The target was a VRR-NUC domain-containing protein.

Target sequence: MLEKNIEAKVCGYARERGLLAYKFTSPAHAAVPDRLFILPGGRMFSGDILPGGRMFFCEFKRRGQKPTPAQEREHKRLRAYNVPVFVIDNVDDGLRMIDEMLASC

Starting minibinder: MTKRQKHHKLLVRVYRMILKDMKEYIDNVKDPKKRKRKQKKAAKLFEKALDLLNKMDDPDISDDDFTETMIEAMGTFNAIAAIRPQ

Computed backbone of the complex, before any changes:
């Protein structure tokens, strides 16, 4: 329903697992996604070492809502610079995205 | 702090984290030839990342160039992270 509620839950989940979740505001590119996630790396209490430095954006939307054409253009630009962008319109998909990014690092 | 300063400070923080993580990883690569190759590849990418961070800090940089340089730095950080297999 409200994208900010989806964002808050996904960010909370990510932070619990060691990710940084930074609110991003582009000075020149209005359609850049507003949430940047960063895998910081380091040794966890469990002894596992998280890989550091991977950065990706997330565009949060209301359920079923798609990116605007301007957002799609910015997403393509980011991906061309080797920066992944995920579009998340529900909590479960957001949590799954975080789990997948942690597993692939 | 300005938005530019906040973004730059964030990326400098990430740079330092990646540098520490990569140094630790490379120091524990047992094969000396593989370790040297990984260090050489990492050094090249860290040099690029630092140049981009310095460009972001240029007082004459336009907003458009700042944003593009910042995104390129993020992509460079992702390339550095990919040196470490996981």
């Amino acid at each position: 329903m409200l994208e900010k509620n989806i964002e808050a839950k996904v960010c909370g989940y990510a932070r619990e697992r060691g990710l940084l979740a930074y609110k991003f505001t582009s000075p020149a590119h209005a359609a850049v996604p507003d949430r940047l996630f960063i895998l910081p790396g380091g040794r966890m209490f469990s002894g596992d070492i998280l890989p550091g430095g991977r950065m990706f954006f997330c565009e949060f939307k209301r359920r079923g809502q798609k990116p605007t054409p301007a957002q799609e253009r910015e997403h393509k630009r980011l991906r061309a610079y080797n920066v992944p962008v995920f579009v998340i319109d529900n909590v479960d998909d957001g949590l799954r995205m975080i789990d997948e990014m942690l597993a692939s690092c | 702090m300005t938005k530019r300063q906040k973004h730059h400070k964030l990326l400098v923080r990430v740079y330092r984290m990646i540098l520490k993580d990569m140094k630790e990883y490379i120091d524990n690569v047992k094969d000396p030839k593989k370790r040297k190759r990984k260090q050489k590849k990492a050094a090249k990418l860290f040099e690029k990342a630092l140049d981009l961070l310095n460009k972001m800090d240029d007082p004459d940089i336009s907003d458009d160039d700042f944003t593009e340089t910042m995104i390129e730095a993020m992509g460079t950080f992702n390339a550095i992270a990919a040196i470490r297999p996981q």

All structures and binding outcomes here were predicted by computer, not measured.

## Mutant 1

Glu68→Lys/Gly75→Glu/Arg84→Phe produced far weaker predicted binding than the starting design. In the binder's third helix, Glu68 had hydrogen-bonded to target Tyr81 and the Gly75 backbone to target Asn82, while Arg84 had only grazed target Ile49, Leu50 and Pro51. The mutant could not be placed reliably on the target. A side chain at position 75 may have obstructed the close approach that glycine allowed, but that change was not tested alone.

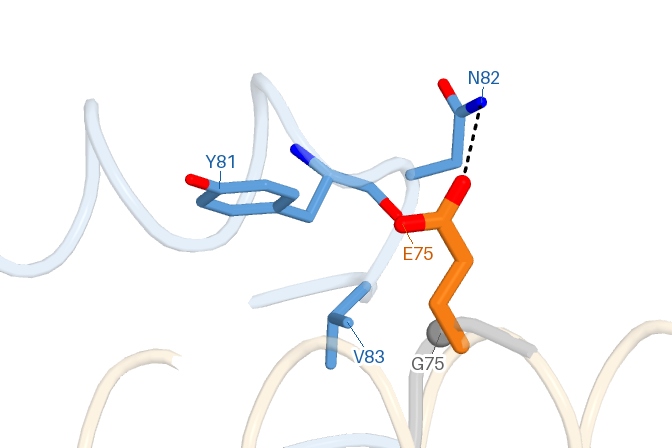
Gly75→Glu beside target Tyr81, Asn82 and Val83, with the old residue in gray, the new in orange and the target's in blue. Only one of the repeated predictions is pictured each time, with dashes for its possible hydrogen bonds; the text counts only contacts that most of the models share.

## Mutant 2

The predicted effect of Met74→Lys/Phe77→Met was that binding got much weaker. Both original side chains had rested against target Met55, with Met74 also reaching target Phe57, and no dependable binding mode emerged without them. Burying a charged lysine against this hydrophobic strand was a plausible cause, although losing the aromatic ring at 77 could also have contributed.

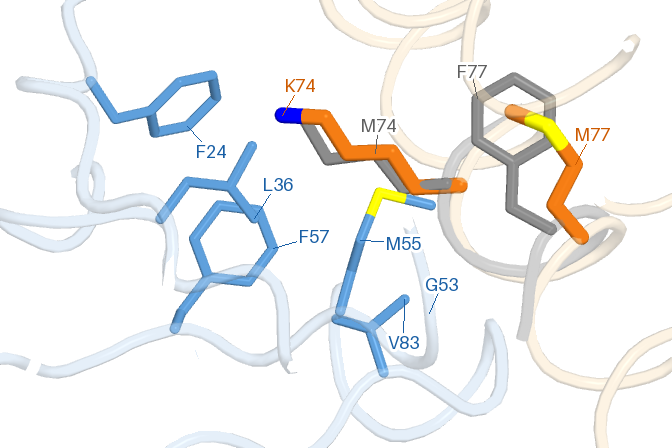
Met74→Lys/Phe77→Met with target Leu36, Met55 and Phe57.

## Mutant 3

Asn78→Gly was likely a major setback. The binder's asparagine had hydrogen-bonded to the backbones of target Met55 and Asn82, bridging a strand and a loop. This single change was enough to leave the complex uncertain, probably because the bridge was gone and perhaps also because glycine loosened the third helix.

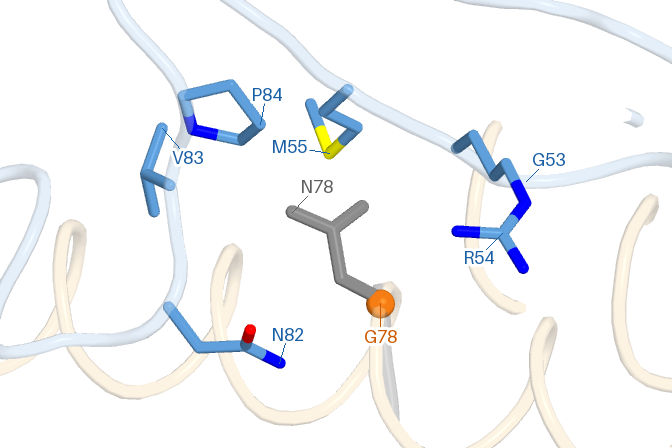
Asn78→Gly, overlaid on the earlier design's pose, near target Met55 and Asn82.

## Mutant 4

What Asp64→Ile/Met74→Gln/Gly75→Tyr produced was a large drop in modelled binding. The binder sat differently on the target. Asp64 and Gly75 had hydrogen-bonded to target His29 and Asn82, respectively, but neither replacement found a lasting partner. Gln74 bonded to the backbone of target Gly53 in place of methionine's packing against Met55 and Phe57, suggesting that a polar side chain suited that patch poorly, though any of the changes could have driven the rearrangement.

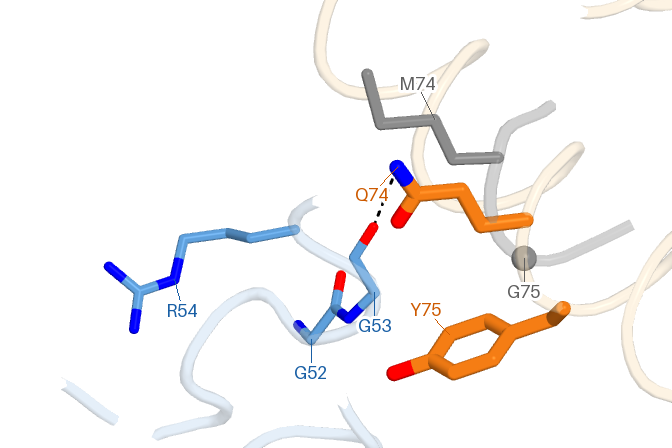
Met74→Gln/Gly75→Tyr near target Gly52, Gly53 and Arg54, with the old binder overlaid on the new pose.

## Mutant 5

The expected effect of Asp63→Gln/Asn78→Phe was that binding became far weaker. Binder Asp63 had lain against target Pro27, but the mutant's placement was too uncertain to assign new contacts. A phenyl ring could not have made Asn78's hydrogen bonds to the target backbone, which, given mutant 3, seemed the likelier explanation.

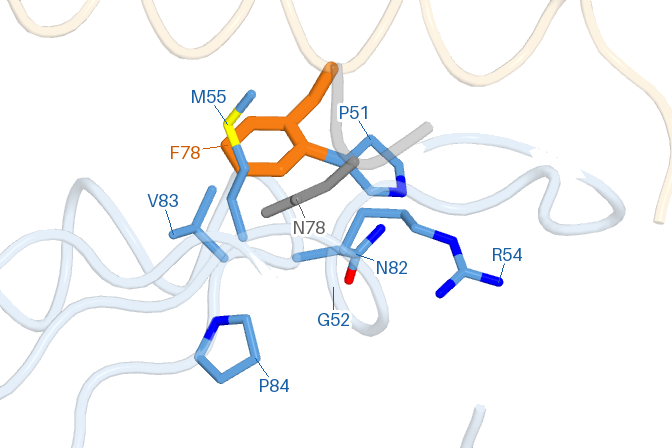
Asn78→Phe among target Arg54, Met55, Asn82 and Pro84.

## Mutant 6

Arg13→Gln/Asp63→Asn was likely a wash, and the starting design remained the current lead. In the first helix, Gln13 gave up arginine's marginal contact with target Leu20. Asn63 lay against target Pro27 as aspartate had, so a negative charge there appeared dispensable. A salt bridge formed between binder Glu68 and target Arg77 without an evident net benefit.

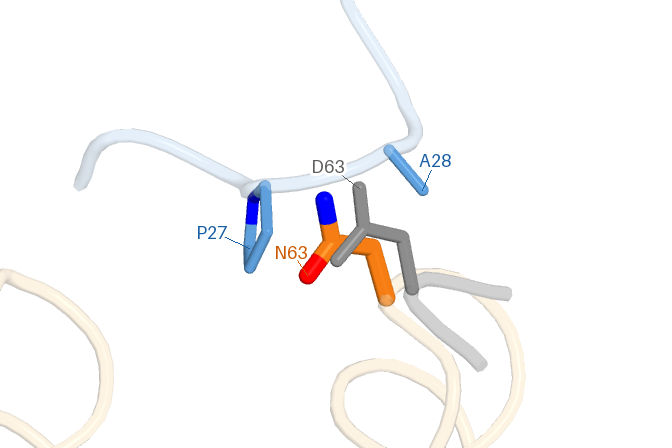
Asp63→Asn beside target Pro27 and Ala28.

## Mutant 7

Asp63→Phe/Thr67→Ser/Met74→Val gave much weaker computed binding. Phe63 met target Ala28 instead of Pro27, and Ser67 stayed against target His29 and added a hydrogen bond. Val74 held on to target Met55 but traded Phe57 for Val83. Despite some gains elsewhere, binder Leu11 lost target Met55, and Gly75 lost its bond to target Asn82. Valine may have been too short to fill methionine's site, though its effect was not isolated.

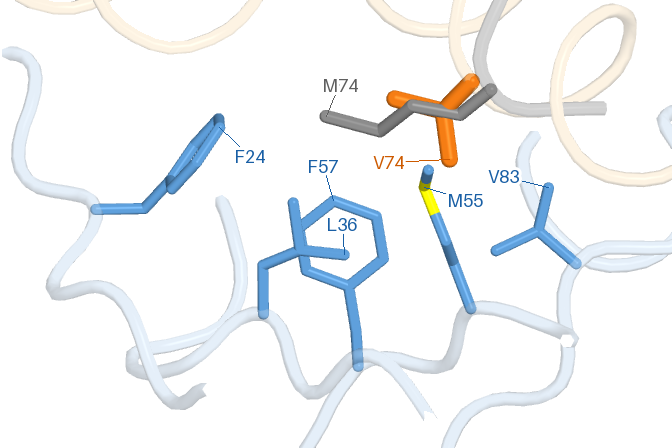
Met74→Val with target Met55, Phe57 and Val83.

## Mutant 8

The predicted result of Asp21→Asn/Asp63→Leu/Arg84→Tyr was a steep loss of binding. Binder Asp21 and Arg84 had merely brushed the target loop spanning Ile49 to Gly52, and Asp63 had touched target Pro27. No reliable complex was obtained, and those modest earlier contacts did not explain so large a loss.

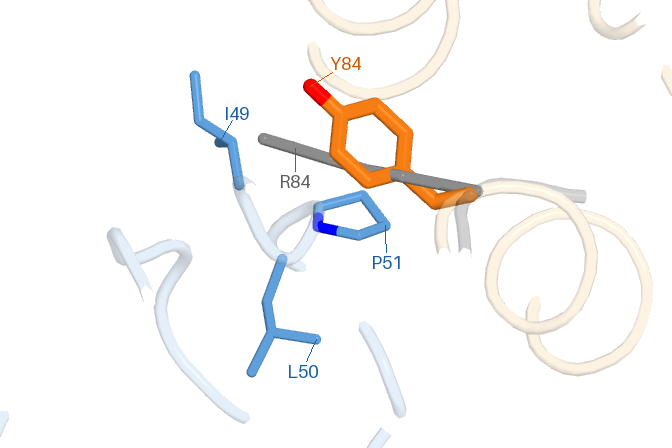
Arg84→Tyr beside target Ile49, Leu50 and Pro51.

## Mutant 9

Phe66→Trp made little difference to modelled binding. The larger ring settled against target Phe24 and Pro27, where phenylalanine had scarcely reached Pro27. Binder Arg4 also gained target Pro27, and Met74 gained target Leu36. The extra contact brought no clear predicted advantage, and the change was not kept.

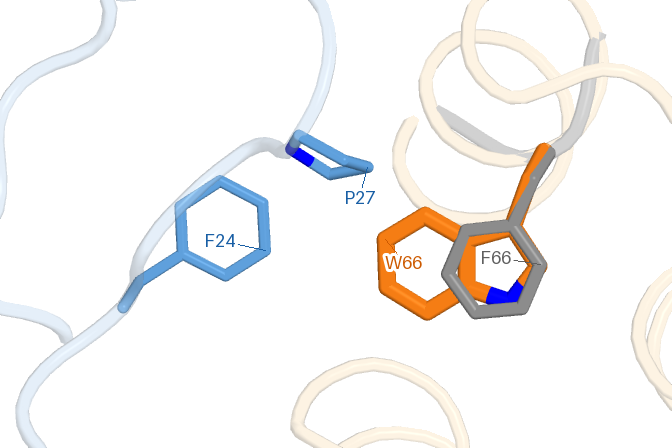
Phe66→Trp with target Phe24 and Pro27.

## Mutant 10

What Tyr25→Phe/Met70→Leu produced was tighter predicted binding, and this mutant became the current lead. Binder Tyr25 had had no stable partner, whereas Phe25 lightly touched target Ile49. Leu70 retained methionine's contact with target Phe24. Elsewhere, binder His7 gained a hydrogen bond to target Tyr22 and Asp21 met target Pro51, while Gln86 left target Cys105.

Removing the hydroxyl may have suited the hydrophobic loop, and leucine may have covered Phe24 with less flexibility to lose. Neither change could be credited separately.

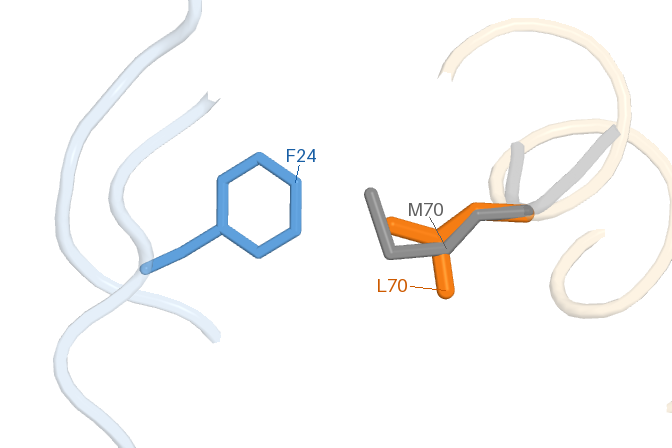
Met70→Leu beside target Phe24.

## Mutant 11

The expected effect of Asp63→Val/Ile71→Phe/Ala79→Leu was that binding fell far below that of the current lead. Binder Ile71 had fitted against Leu78 and Tyr81 on a target helix, with Asp63 against target Ala28 and Ala79 just reaching target Asn82. The mutant had no well-defined position on the target. Added bulk at 71 or 79 might have held the helices apart.

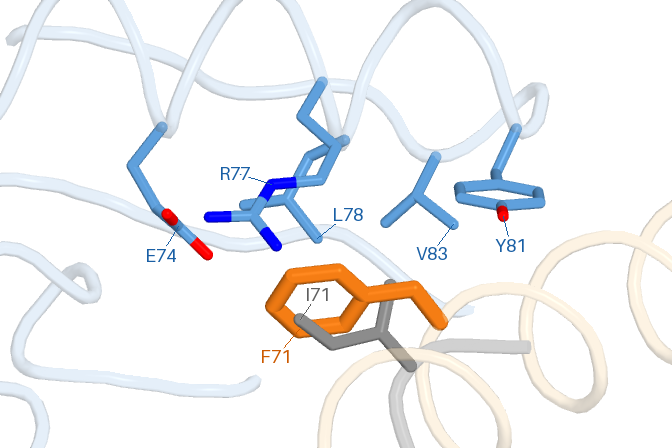
Ile71→Phe among target Arg77, Leu78 and Tyr81.

## Mutant 12

Asp63→Ala was likely neutral and was not carried forward. Aspartate had rested on target Ala28, while alanine only skimmed Pro27 and Ala28. Binder His7 picked up target Pro27, and Arg84 bonded to the backbone of target Cys105. The aspartate side chain thus seemed to contribute little, although this did not establish that bulky replacements were harmless.

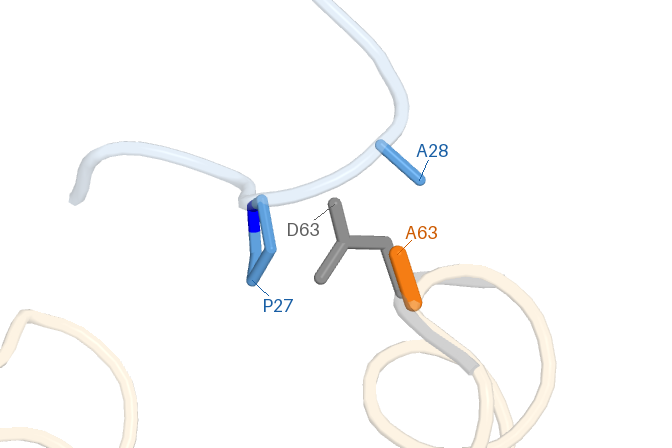
Asp63→Ala near target Pro27 and Ala28.

## Mutant 13

His7→Arg/Leu11→Trp/Gly75→Leu produced far weaker modelled binding. Binder His7 had nestled against target Tyr22 and Phe24, hydrogen-bonding to Tyr22 and the Thr25 backbone. Leu11 had contacted target Met55, and Gly75 had bonded to target Asn82. Every replacement was larger, so crowding was a reasonable guess, but there was no trustworthy pose to check it against.

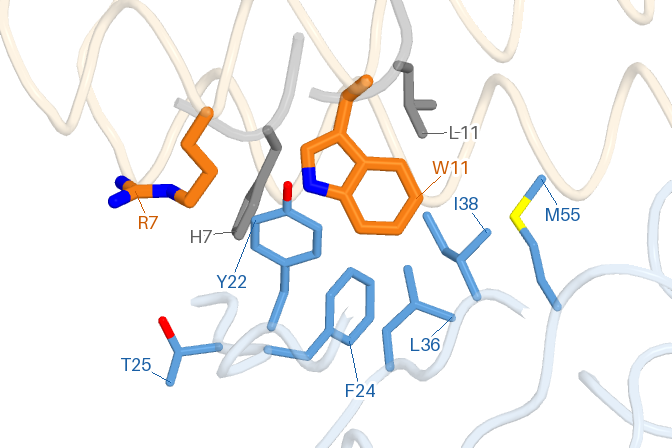
His7→Arg/Leu11→Trp with target Tyr22, Phe24, Thr25 and Met55.

## Mutant 14

The predicted effect of Asp21→Asn was stronger binding, and it joined Phe25 and Leu70 in the current lead. The binder side chain stayed against target Pro51, but its hydrogen bond moved from the backbone of target Gly52 to that of Pro51. Unlike charged aspartate, asparagine can donate a hydrogen bond to a backbone carbonyl, which may explain the gain. The same change had appeared in mutant 8, whose loss therefore probably arose from its other changes or the earlier background.

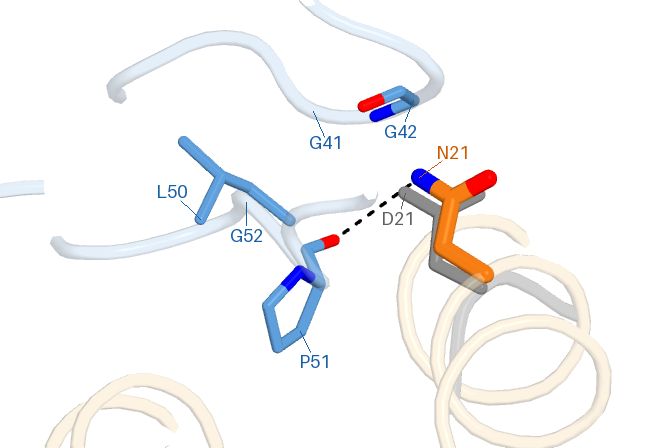
Asp21→Asn near target Leu50, Pro51 and Gly52.

## Mutant 15

His7→Trp/Glu68→Ile/Asn78→Ile was likely a severe setback. The changes removed side chains that had hydrogen-bonded across the interface: His7 to target Tyr22 and Thr25, Glu68 to target Tyr81, and Asn78 to target Met55 and Asn82. No convincing complex formed in the prediction. This matched the other replacements of Asn78, although positions 7 and 68 may have shared the blame.

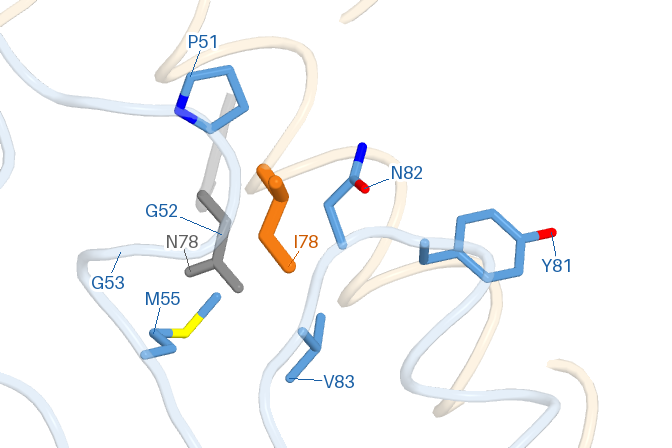
Asn78→Ile among target Met55, Tyr81 and Asn82.

## Mutant 16

What Ile18→Val/Leu45→Pro/Arg84→Gln produced was tighter computed binding, and all were kept. Ile18 had touched target Pro51, whereas Val18 lay against target Pro40. Arg84 had bonded to the backbone of target Ser104 and Cys105, whereas Gln84 met Pro51 and bonded to the Gly52 backbone. Position 45, in the second helix, had no persistent target contact before or after, though proline could have altered that helix.

The whole binder shifted. Its Arg4 took over the bond to the target Thr25 backbone, while His7 left target Tyr22, Phe24 and Thr25 to bond to the Lys23 backbone. The gain may have come from this reseating and could not be assigned to any one change.

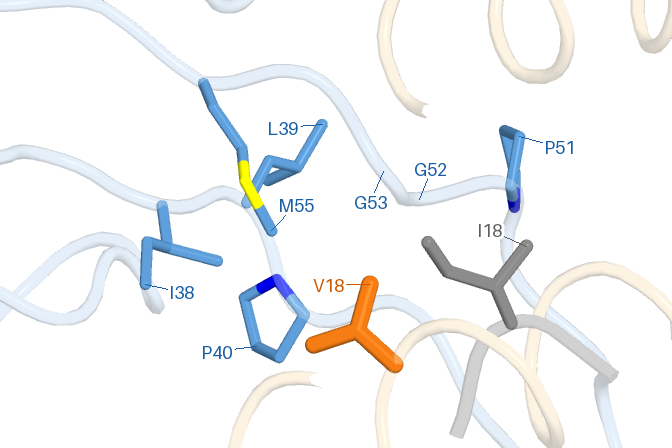
Ile18→Val with target Ile38, Pro40 and Pro51.

## The final design

Mutant 16 was the best design overall, with far stronger predicted binding than the start and a confidently modelled interface. It carried Ile18→Val/Asp21→Asn/Tyr25→Phe/Leu45→Pro/Met70→Leu/Arg84→Gln.

Final sequence: MTKRQKHHKLLVRVYRMVLKNMKEFIDNVKDPKKRKRKQKKAAKPFEKALDLLNKMDDPDISDDDFTETLIEAMGTFNAIAAIQPQ

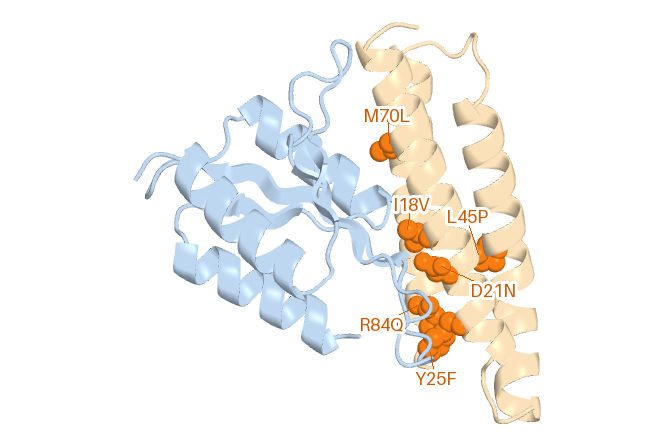
The final complex, with the target in pale blue, the binder in pale orange and side chains that differ from the start as orange spheres.

## What the predictions favored

The predictions favored a hydrophobic face on the binder's third helix, secured by hydrogen bonds. The best-supported requirement was Asn78, whose amide bridged the backbones of target Met55 and Asn82. Nearby, long, nonpolar Met74 reached target Leu36, Met55, Phe56, Phe57 and Val83. Leu70 covered target Phe24, Ile71 met target Leu78 and Tyr81, and Phe77 lay on target Met55, while Gly75 allowed a close approach to target Asn82. Polar residues at binder positions 64, 67 and 68 engaged target Ser26, His29 and Arg77.

On the first helix, the favored design placed hydrogen-bonding Arg4 and His7 against the target backbone, and Leu11, Val14, Tyr15 and Val18 over target Tyr22, Phe24, Ile38 and Pro40. A neutral amide was preferred to an acid at binder position 21, which ended up bonded to the backbones of target Pro40 and Gly41. Nonpolar Phe25 covered target Ile49 to Pro51.

Alanine or asparagine at binder position 63 and tryptophan at 66 were tolerated without clear gain. The predictions argued most directly against replacing Asn78. On the evidence of combined changes only, they also argued against charged, polar or short residues at 74, any side chain at 75, and extra bulk at 7, 11 or 71.